# Mutating a minibinder against a Bacillota transcriptional repressor

The target was a transcriptional repressor from a Bacillota bacterium.

Target sequence: MWEVDDLLARAREKLAQLGYKWTDQRRDIIAYLAEDLNQHLSAEELYAILKERGEQIGLATVYRTLELMVEAGIVHKLQFGDGRSRYEVADADHHHHHLICNRCGQVFEVPMDWLEELEQSIEKDYDFEITGHHLKIYGICSACKKAAGGEKGDEKPL

The site ran along one target helix and onto neighboring loops and strands, mixing nonpolar surface with basic side chains. An 89-residue minibinder faced it with helices 3 and 4.

Starting binder: QSIPQLREAFYEYSNPELEEILQDPEQIRKLKELVFEYLRDKGDEALYEYILEEVKKYELSDDEIDVVYEMFDVLIEAFKEEYEALQAQ

Predicted structure:
């Protein structure tokens, strides 16, 4: 399973290289993001969660910390079609891919397994070291297909 | 949360430009009007993105920027409470 302590040590080192302090607040923010690599939280969602856990962190401080972590390469900032930024841990061994519903904007995580053979072929055929990629696939999710009257199942108007 | 609590946060870093803002009621009023404008028209994310860009215009240390963000956390929460109270009337 994913090791949070190793990420925290990397985050501390990268912030120090950029001249930023390692604080309890900054540790708590990245530690929560690292608990589940599949989560894509907005700054406001992360703030609400940390506040429920008893942390004394303001929303502006959450935004500041996320910006620092993106600069340090610890976190990716994601732009989805709903107008809000979302954040996820940047893991060099995991490439996060997304299915995005054009109808409701819901986002689903896609495992890396589907692209592994393609990546191996690219590295071999082009003598190229892949350091990352992003795949976004847009479509209509199962729930929206059912609401629109899919051909293969029961449906209700709207 | 109040302006005196913000002054205590700034005391540690001795930044006179920020202290002048907190001591000037006109500057506090202008900040409140800005926050109300963003809450009414654009929302929280846009407000904080604006603050991030404005803070970058100053050559502040990481410690000074953290104090500025603590100041904004206190002020903005107070202004949001006031905004919501006005909407309920």

Every structure and binding effect described here was computed, not measured. Mutations were always in the binder, and each mutant was made from and compared with the parent sequence, meaning the best design up to that point.

## 1. D73A

Binder D73, on helix 4, lay against target G58 and A60, hydrogen bonding to T61 and the backbone of L59 and A60. In simulations of the complex, D73A was predicted to bind less favorably than the parent sequence, and no reliable pose emerged. Target L59 begins a helix, whose exposed backbone amides suit a carboxylate, so alanine probably removed a helix cap.

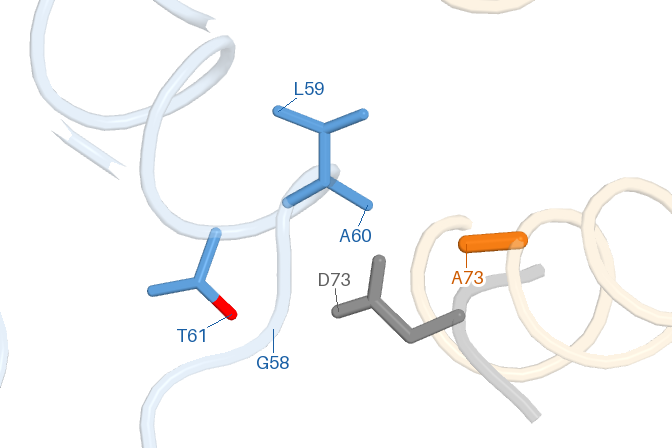
D73A beside target G58, L59, A60 and T61, with the old side chain gray, the new one orange and target residues blue. Throughout, dashed lines are the polar contacts of just the one model drawn; the text counts only contacts that most of the models share.

## 2. E45Q/D62E/Y69G/D73Y

Besides D73, this mutant changed binder E45 (helix 3), which touched target Y63, R84 and S85; D62 (helix 4), paired with target R26 and R64; and Y69 (helix 4), resting on target A60 and R64. In silico, predicted affinity declined relative to the parent sequence. The binding geometry was uncertain, and no single mutation could be blamed.

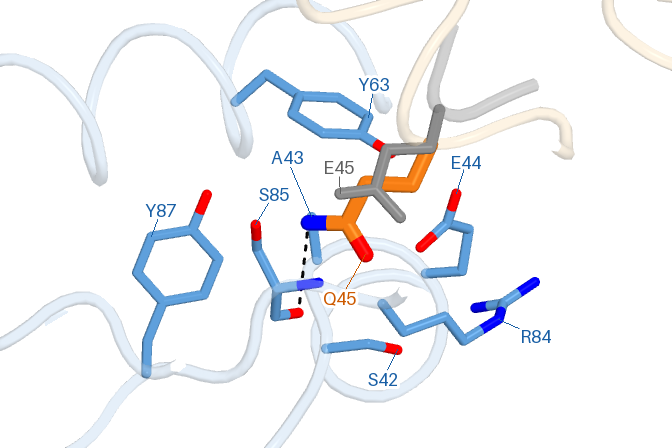
E45Q near target E44, Y63, R84, S85 and Y87.

## 3. D44L/Y48R/Y69R/D73A

On helix 3, binder D44 sat near the like-charged target E44, and binder Y48 covered target L59, A60 and Y63. With both mutated alongside binder Y69 and D73, predicted binding was reduced. The binder could not be placed reliably. D73A had already hurt alone, so any benefit of relieving the charge repulsion may have been masked.

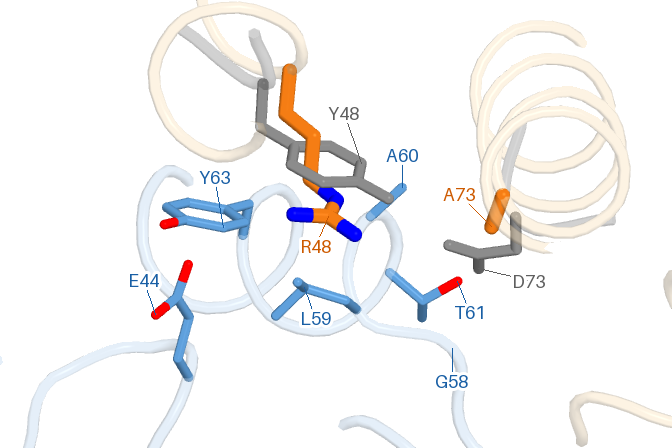
D73A and Y48R laid onto the parent's pose, near target E44, G58 to T61 and Y63.

## 4. Y48E/L52M/Y69N/E77G

Both tyrosines changed again, together with binder L52 (helix 3), which leaned on target E67, and E77 (helix 4), which grazed target Y47. The mutant was predicted to perform worse than the parent sequence and gave no dependable complex. Losing the aromatic cover over target A60 was a plausible cause, though not an isolated one.

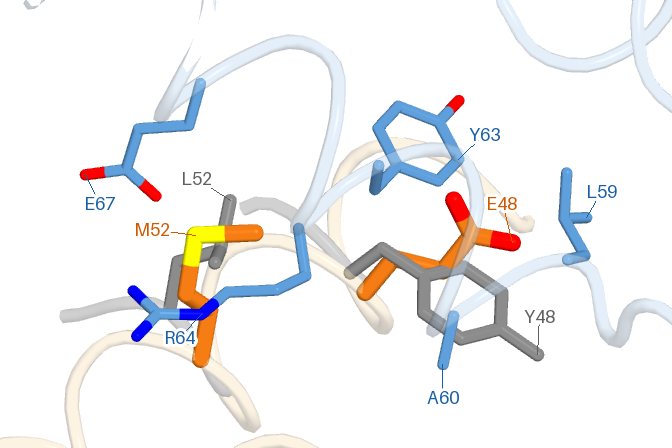
Y48E and L52M laid onto the parent's pose, near target L59, A60, Y63, R64 and E67.

## 5. Y48W

This mutation enlarged the binder ring lying on target L59, A60 and Y63. Per the model, binding moved neither clearly up nor down, and the parent sequence was retained. Tryptophan touched the same residues, suggesting that the patch accepted either aromatic face and gained little from extra size.

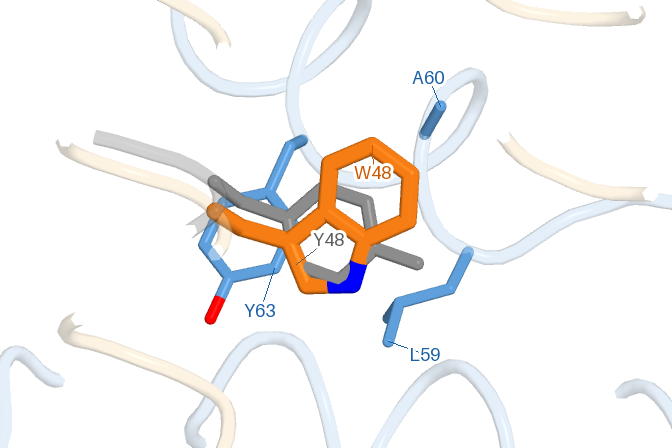
Y48W with target L59, A60 and Y63.

## 6. D44K/E45Q/D62W/D63Y

Binder D44 and E45 were replaced along with the helix 4 pair D62 and D63, which together formed salt bridges to target K21, R26 and R64. In simulations, the mutant was predicted to bind less favorably than the parent sequence. Its pose was unresolved, but stripping acids from opposite a basic surface probably cost electrostatic attraction.

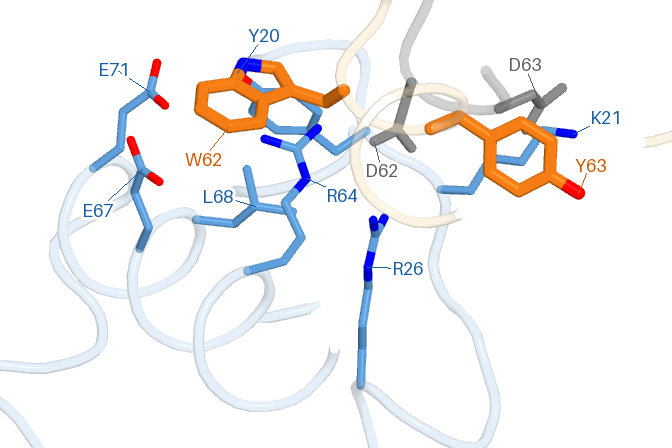
D62W and D63Y laid onto the parent's pose, near target Y20, K21, R26 and R64.

## 7. Y48R

Here the only change was arginine for the binder tyrosine over target L59, A60 and Y63. Computed affinity declined, and no trustworthy pose was found. Given that tryptophan was tolerated, this patch seemed to prefer a ring to a flexible, charged chain.

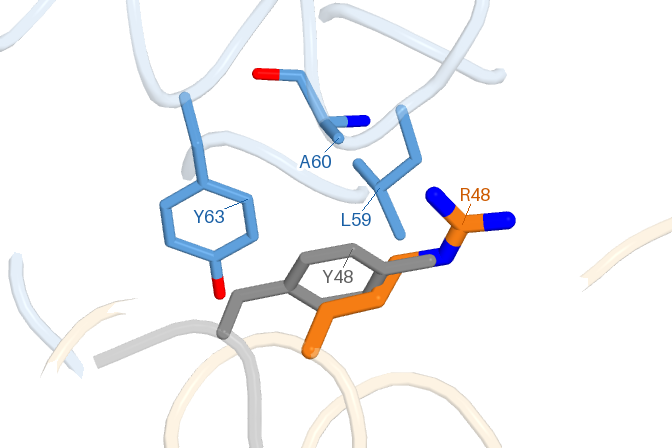
Y48R with target L59, A60 and Y63.

## 8. D73Y

Tyrosine replaced the binder aspartate that engaged target G58 to T61. With D73Y applied, binding was expected to be reduced. The model settled on no clear arrangement; presumably a bulky phenol could not reproduce the compact carboxylate's hydrogen bonds.

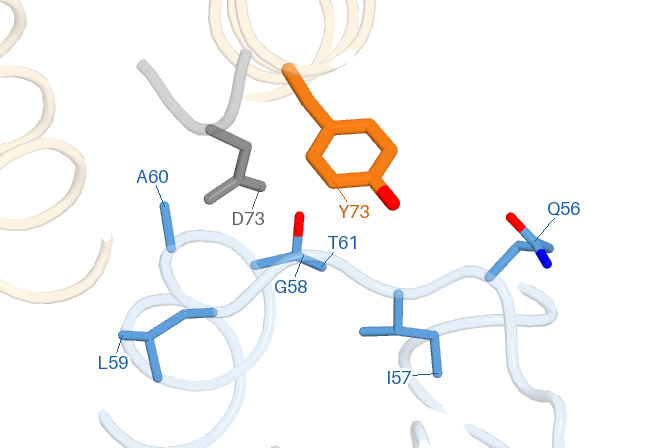
D73Y beside target Q56 to T61.

## 9. D63N/Y69R/D73N/E77L

These helix 4 residues had touched, respectively, target K21, the A60/R64 surface, the start of the helix and, faintly, Y47. The modelled mutant performed worse than the parent sequence, with no credible pose. Removing acids and adding arginine likely suited the basic site poorly, although asparagine at 73 could not be judged separately.

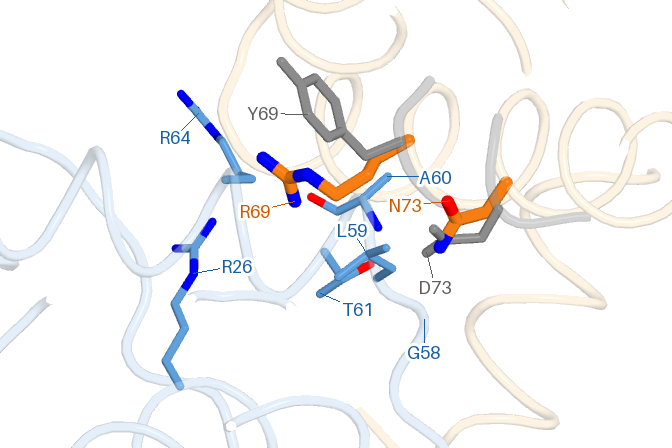
D73N and Y69R laid onto the parent's pose, near target R26, G58 to T61 and R64.

## 10. D73Q

Glutamine kept a polar group where binder D73 had bonded to target T61 and the nearby backbone. Per the model, binding moved downward, and the placement was uncertain. Polarity alone was apparently insufficient, pointing to aspartate's charge, its shorter reach, or both.

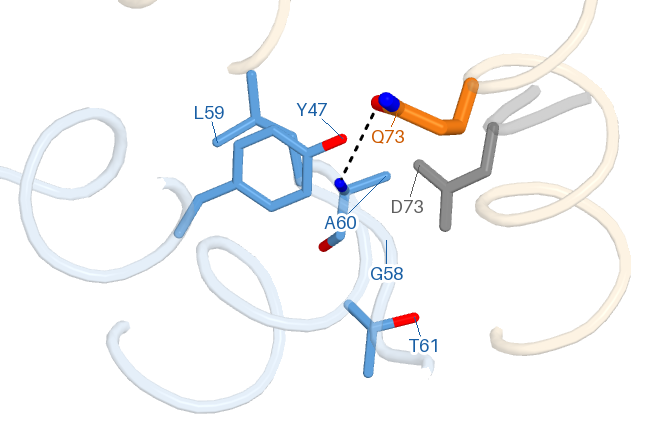
D73Q near target Y47 and G58 to T61.

## 11. D73L

Leucine offered roughly aspartate's branched shape against target G58 and A60. In the simulated complex, D73L was predicted to bind less favorably than the parent sequence, again without a well-defined pose. Shape, it seemed, could not substitute for hydrogen bonding.

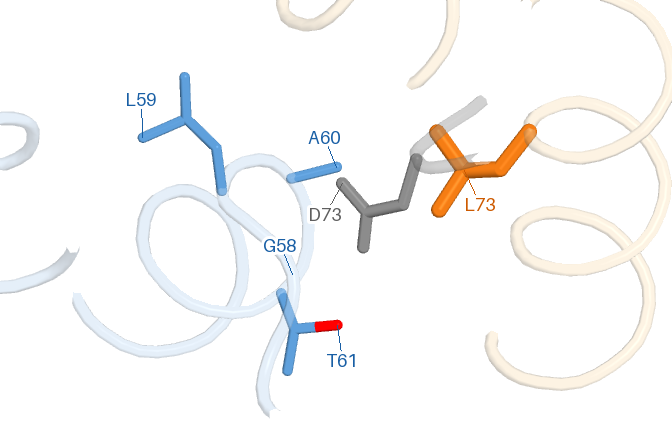
D73L with target G58, L59, A60 and T61.

## 12. L52V

This mutation shortened the helix 3 side chain resting on target E67. In silico, predicted affinity improved greatly, and L52V became the parent sequence.

Valine itself only brushed target Y63, but the binder shifted. Binder Y38 now met target E44 and L59, while binder E45 lost its contact with target Y63 and its hydrogen bonds to S85. The smaller residue may have let the helix seat better, since the traded contacts did not obviously explain so large a gain.

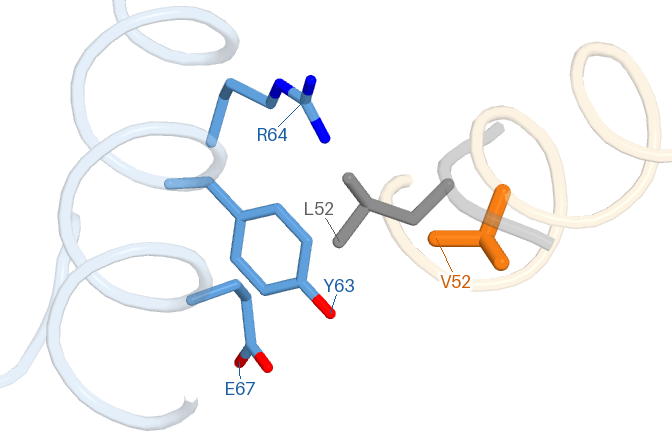
L52V with target Y63, R64 and E67.

## 13. I76V

Binder I76, on helix 4, made only glancing contact with target A60. With I76V applied, predicted binding was reduced. Valine had no persistent target contact, and binder Y38 left target E44 and L59, although binder E45 and D62 gained hydrogen bonds to target S85 and the K21 backbone, respectively. The missing methyl group may have supported the interface indirectly.

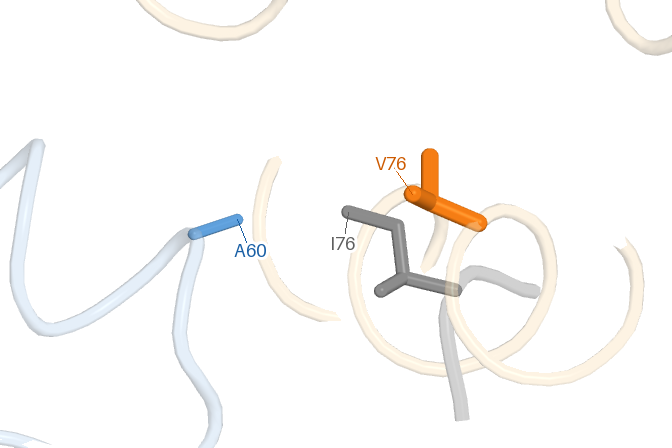
I76V near target A60.

## 14. E77R

In the current parent sequence, binder E77 hydrogen bonded to target Y47. E77R was predicted to perform far worse, and its docking was unreliable. The charge reversal probably removed a hydrogen bond acceptor and may have introduced repulsion from nearby target K51.

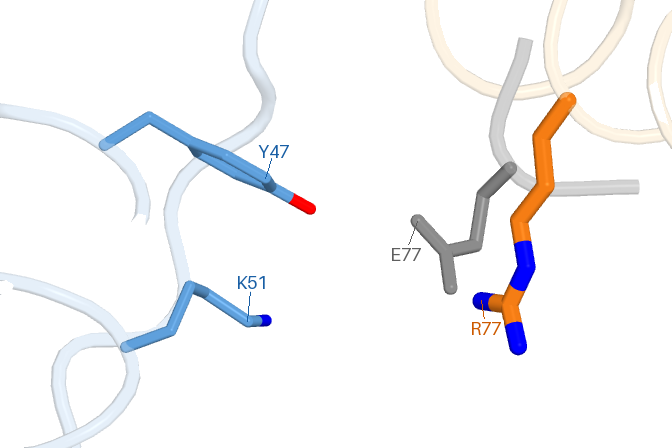
E77R near target Y47 and K51.

## 15. I65D

Binder I65, on helix 4, lay against target R64. Per the model, binding after I65D moved sharply upward, and the parent sequence became L52V/I65D.

Aspartate kept that contact and added a salt bridge to R64, likely a better match for arginine than hydrocarbon alone. The pose shifted too, which may have contributed. Binder E45 recovered target Y63 and S85, while binder Y38 lost target E44 and L59, and binder D66 lost its bridge to target R26.

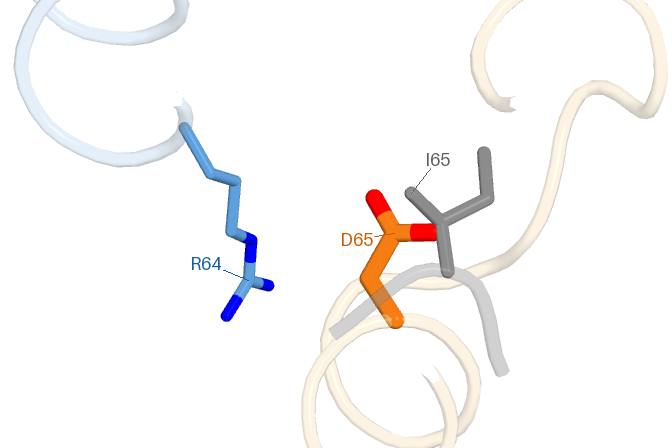
I65D beside target R64.

## 16. E49Y/D66I/Y69F/F72L

Binder E49, on helix 3, formed a salt bridge with target K77. On helix 4, D66 now paired with target K21 and R64, Y69 covered target A60 and R64, and F72 made no lasting target contact. In simulations, the mutant was predicted to bind more favorably, and all four mutations entered the parent sequence.

Binder Y49 lay against target Y63 and K77 and hydrogen bonded to Y87. Binder I66 met target R26, F69 kept the tyrosine's partners, and L72 stayed out of the interface. Target R64 gained contact with binder V52 but lost its bonds to binder D62, which also stopped resting on target K21. Broader packing plausibly outweighed the lost salt bridges, but no mutation could be credited individually.

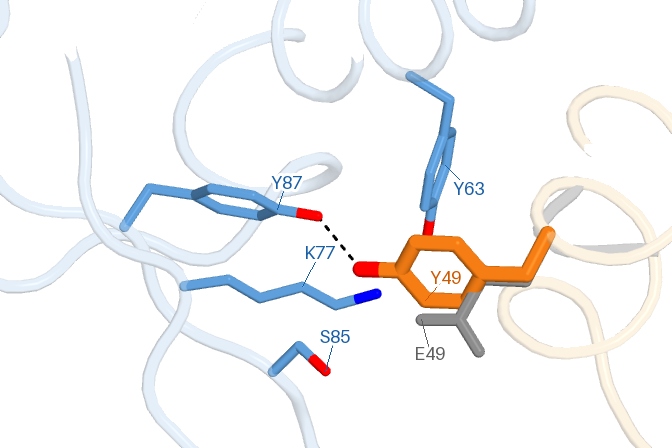
E49Y with target Y63, K77, S85 and Y87.

## 17. D73F

Binder D73 now hydrogen bonded to the backbone of target L59, A60 and T61, as well as the T61 side chain. In silico, predicted affinity after D73F declined steeply, and the parent sequence stood. Phenylalanine lay against target G58 and L59 with none of those bonds, again suggesting that nonpolar contact could not replace the cap.

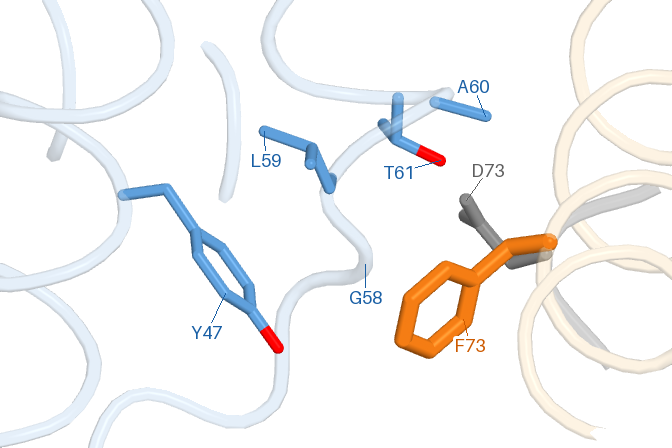
D73F near target Y47 and G58 to T61.

## What this target wants from a binder

The best design was E49Y/L52V/I65D/D66I/Y69F/F72L, predicted to bind far better than the start, with a confidently modelled interface.

Final binder: QSIPQLREAFYEYSNPELEEILQDPEQIRKLKELVFEYLRDKGDEALYYYIVEEVKKYELSDDEDIVVFEMLDVLIEAFKEEYEALQAQ

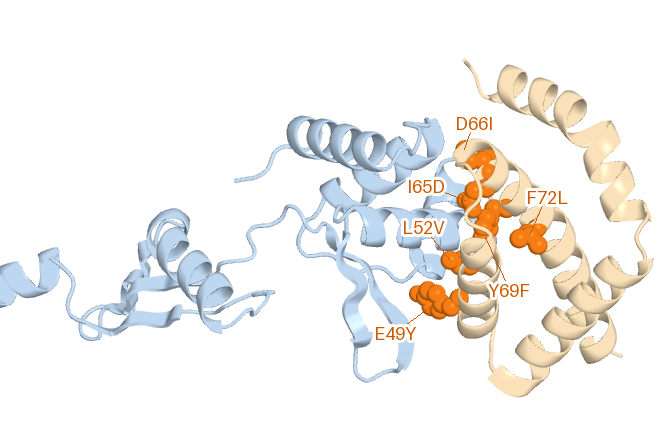
The final complex, with the target pale blue, the binder pale orange and side chains that differ from the start as orange spheres.

The predictions most consistently favored aspartate at binder position 73, apparently capping the target helix at L59 to T61. Alanine, glutamine, leucine, tyrosine and phenylalanine each lowered computed binding on their own.

Over target L59, A60, Y63 and R64, the predictions favored binder aromatics: tyrosine or tryptophan at 48 and, as part of a combined change, tyrosine at 49 and phenylalanine at 69. Among these rings, valine at 52 was much preferred to leucine.

They also favored well-placed acids, above all binder D65 against target R64. Binder E45, D62 and D63 paired with target R84, R26 and K21, respectively, though none was tested alone. Not every salt bridge was needed, since the best design gave up the acids at 49 and 66.

The changes to avoid, by these predictions, were replacing binder D73, putting arginine at 48 or 77, trimming I76 to valine, and stripping the rings at 48 and 69 or the acids at 45, 62 and 63 in combination.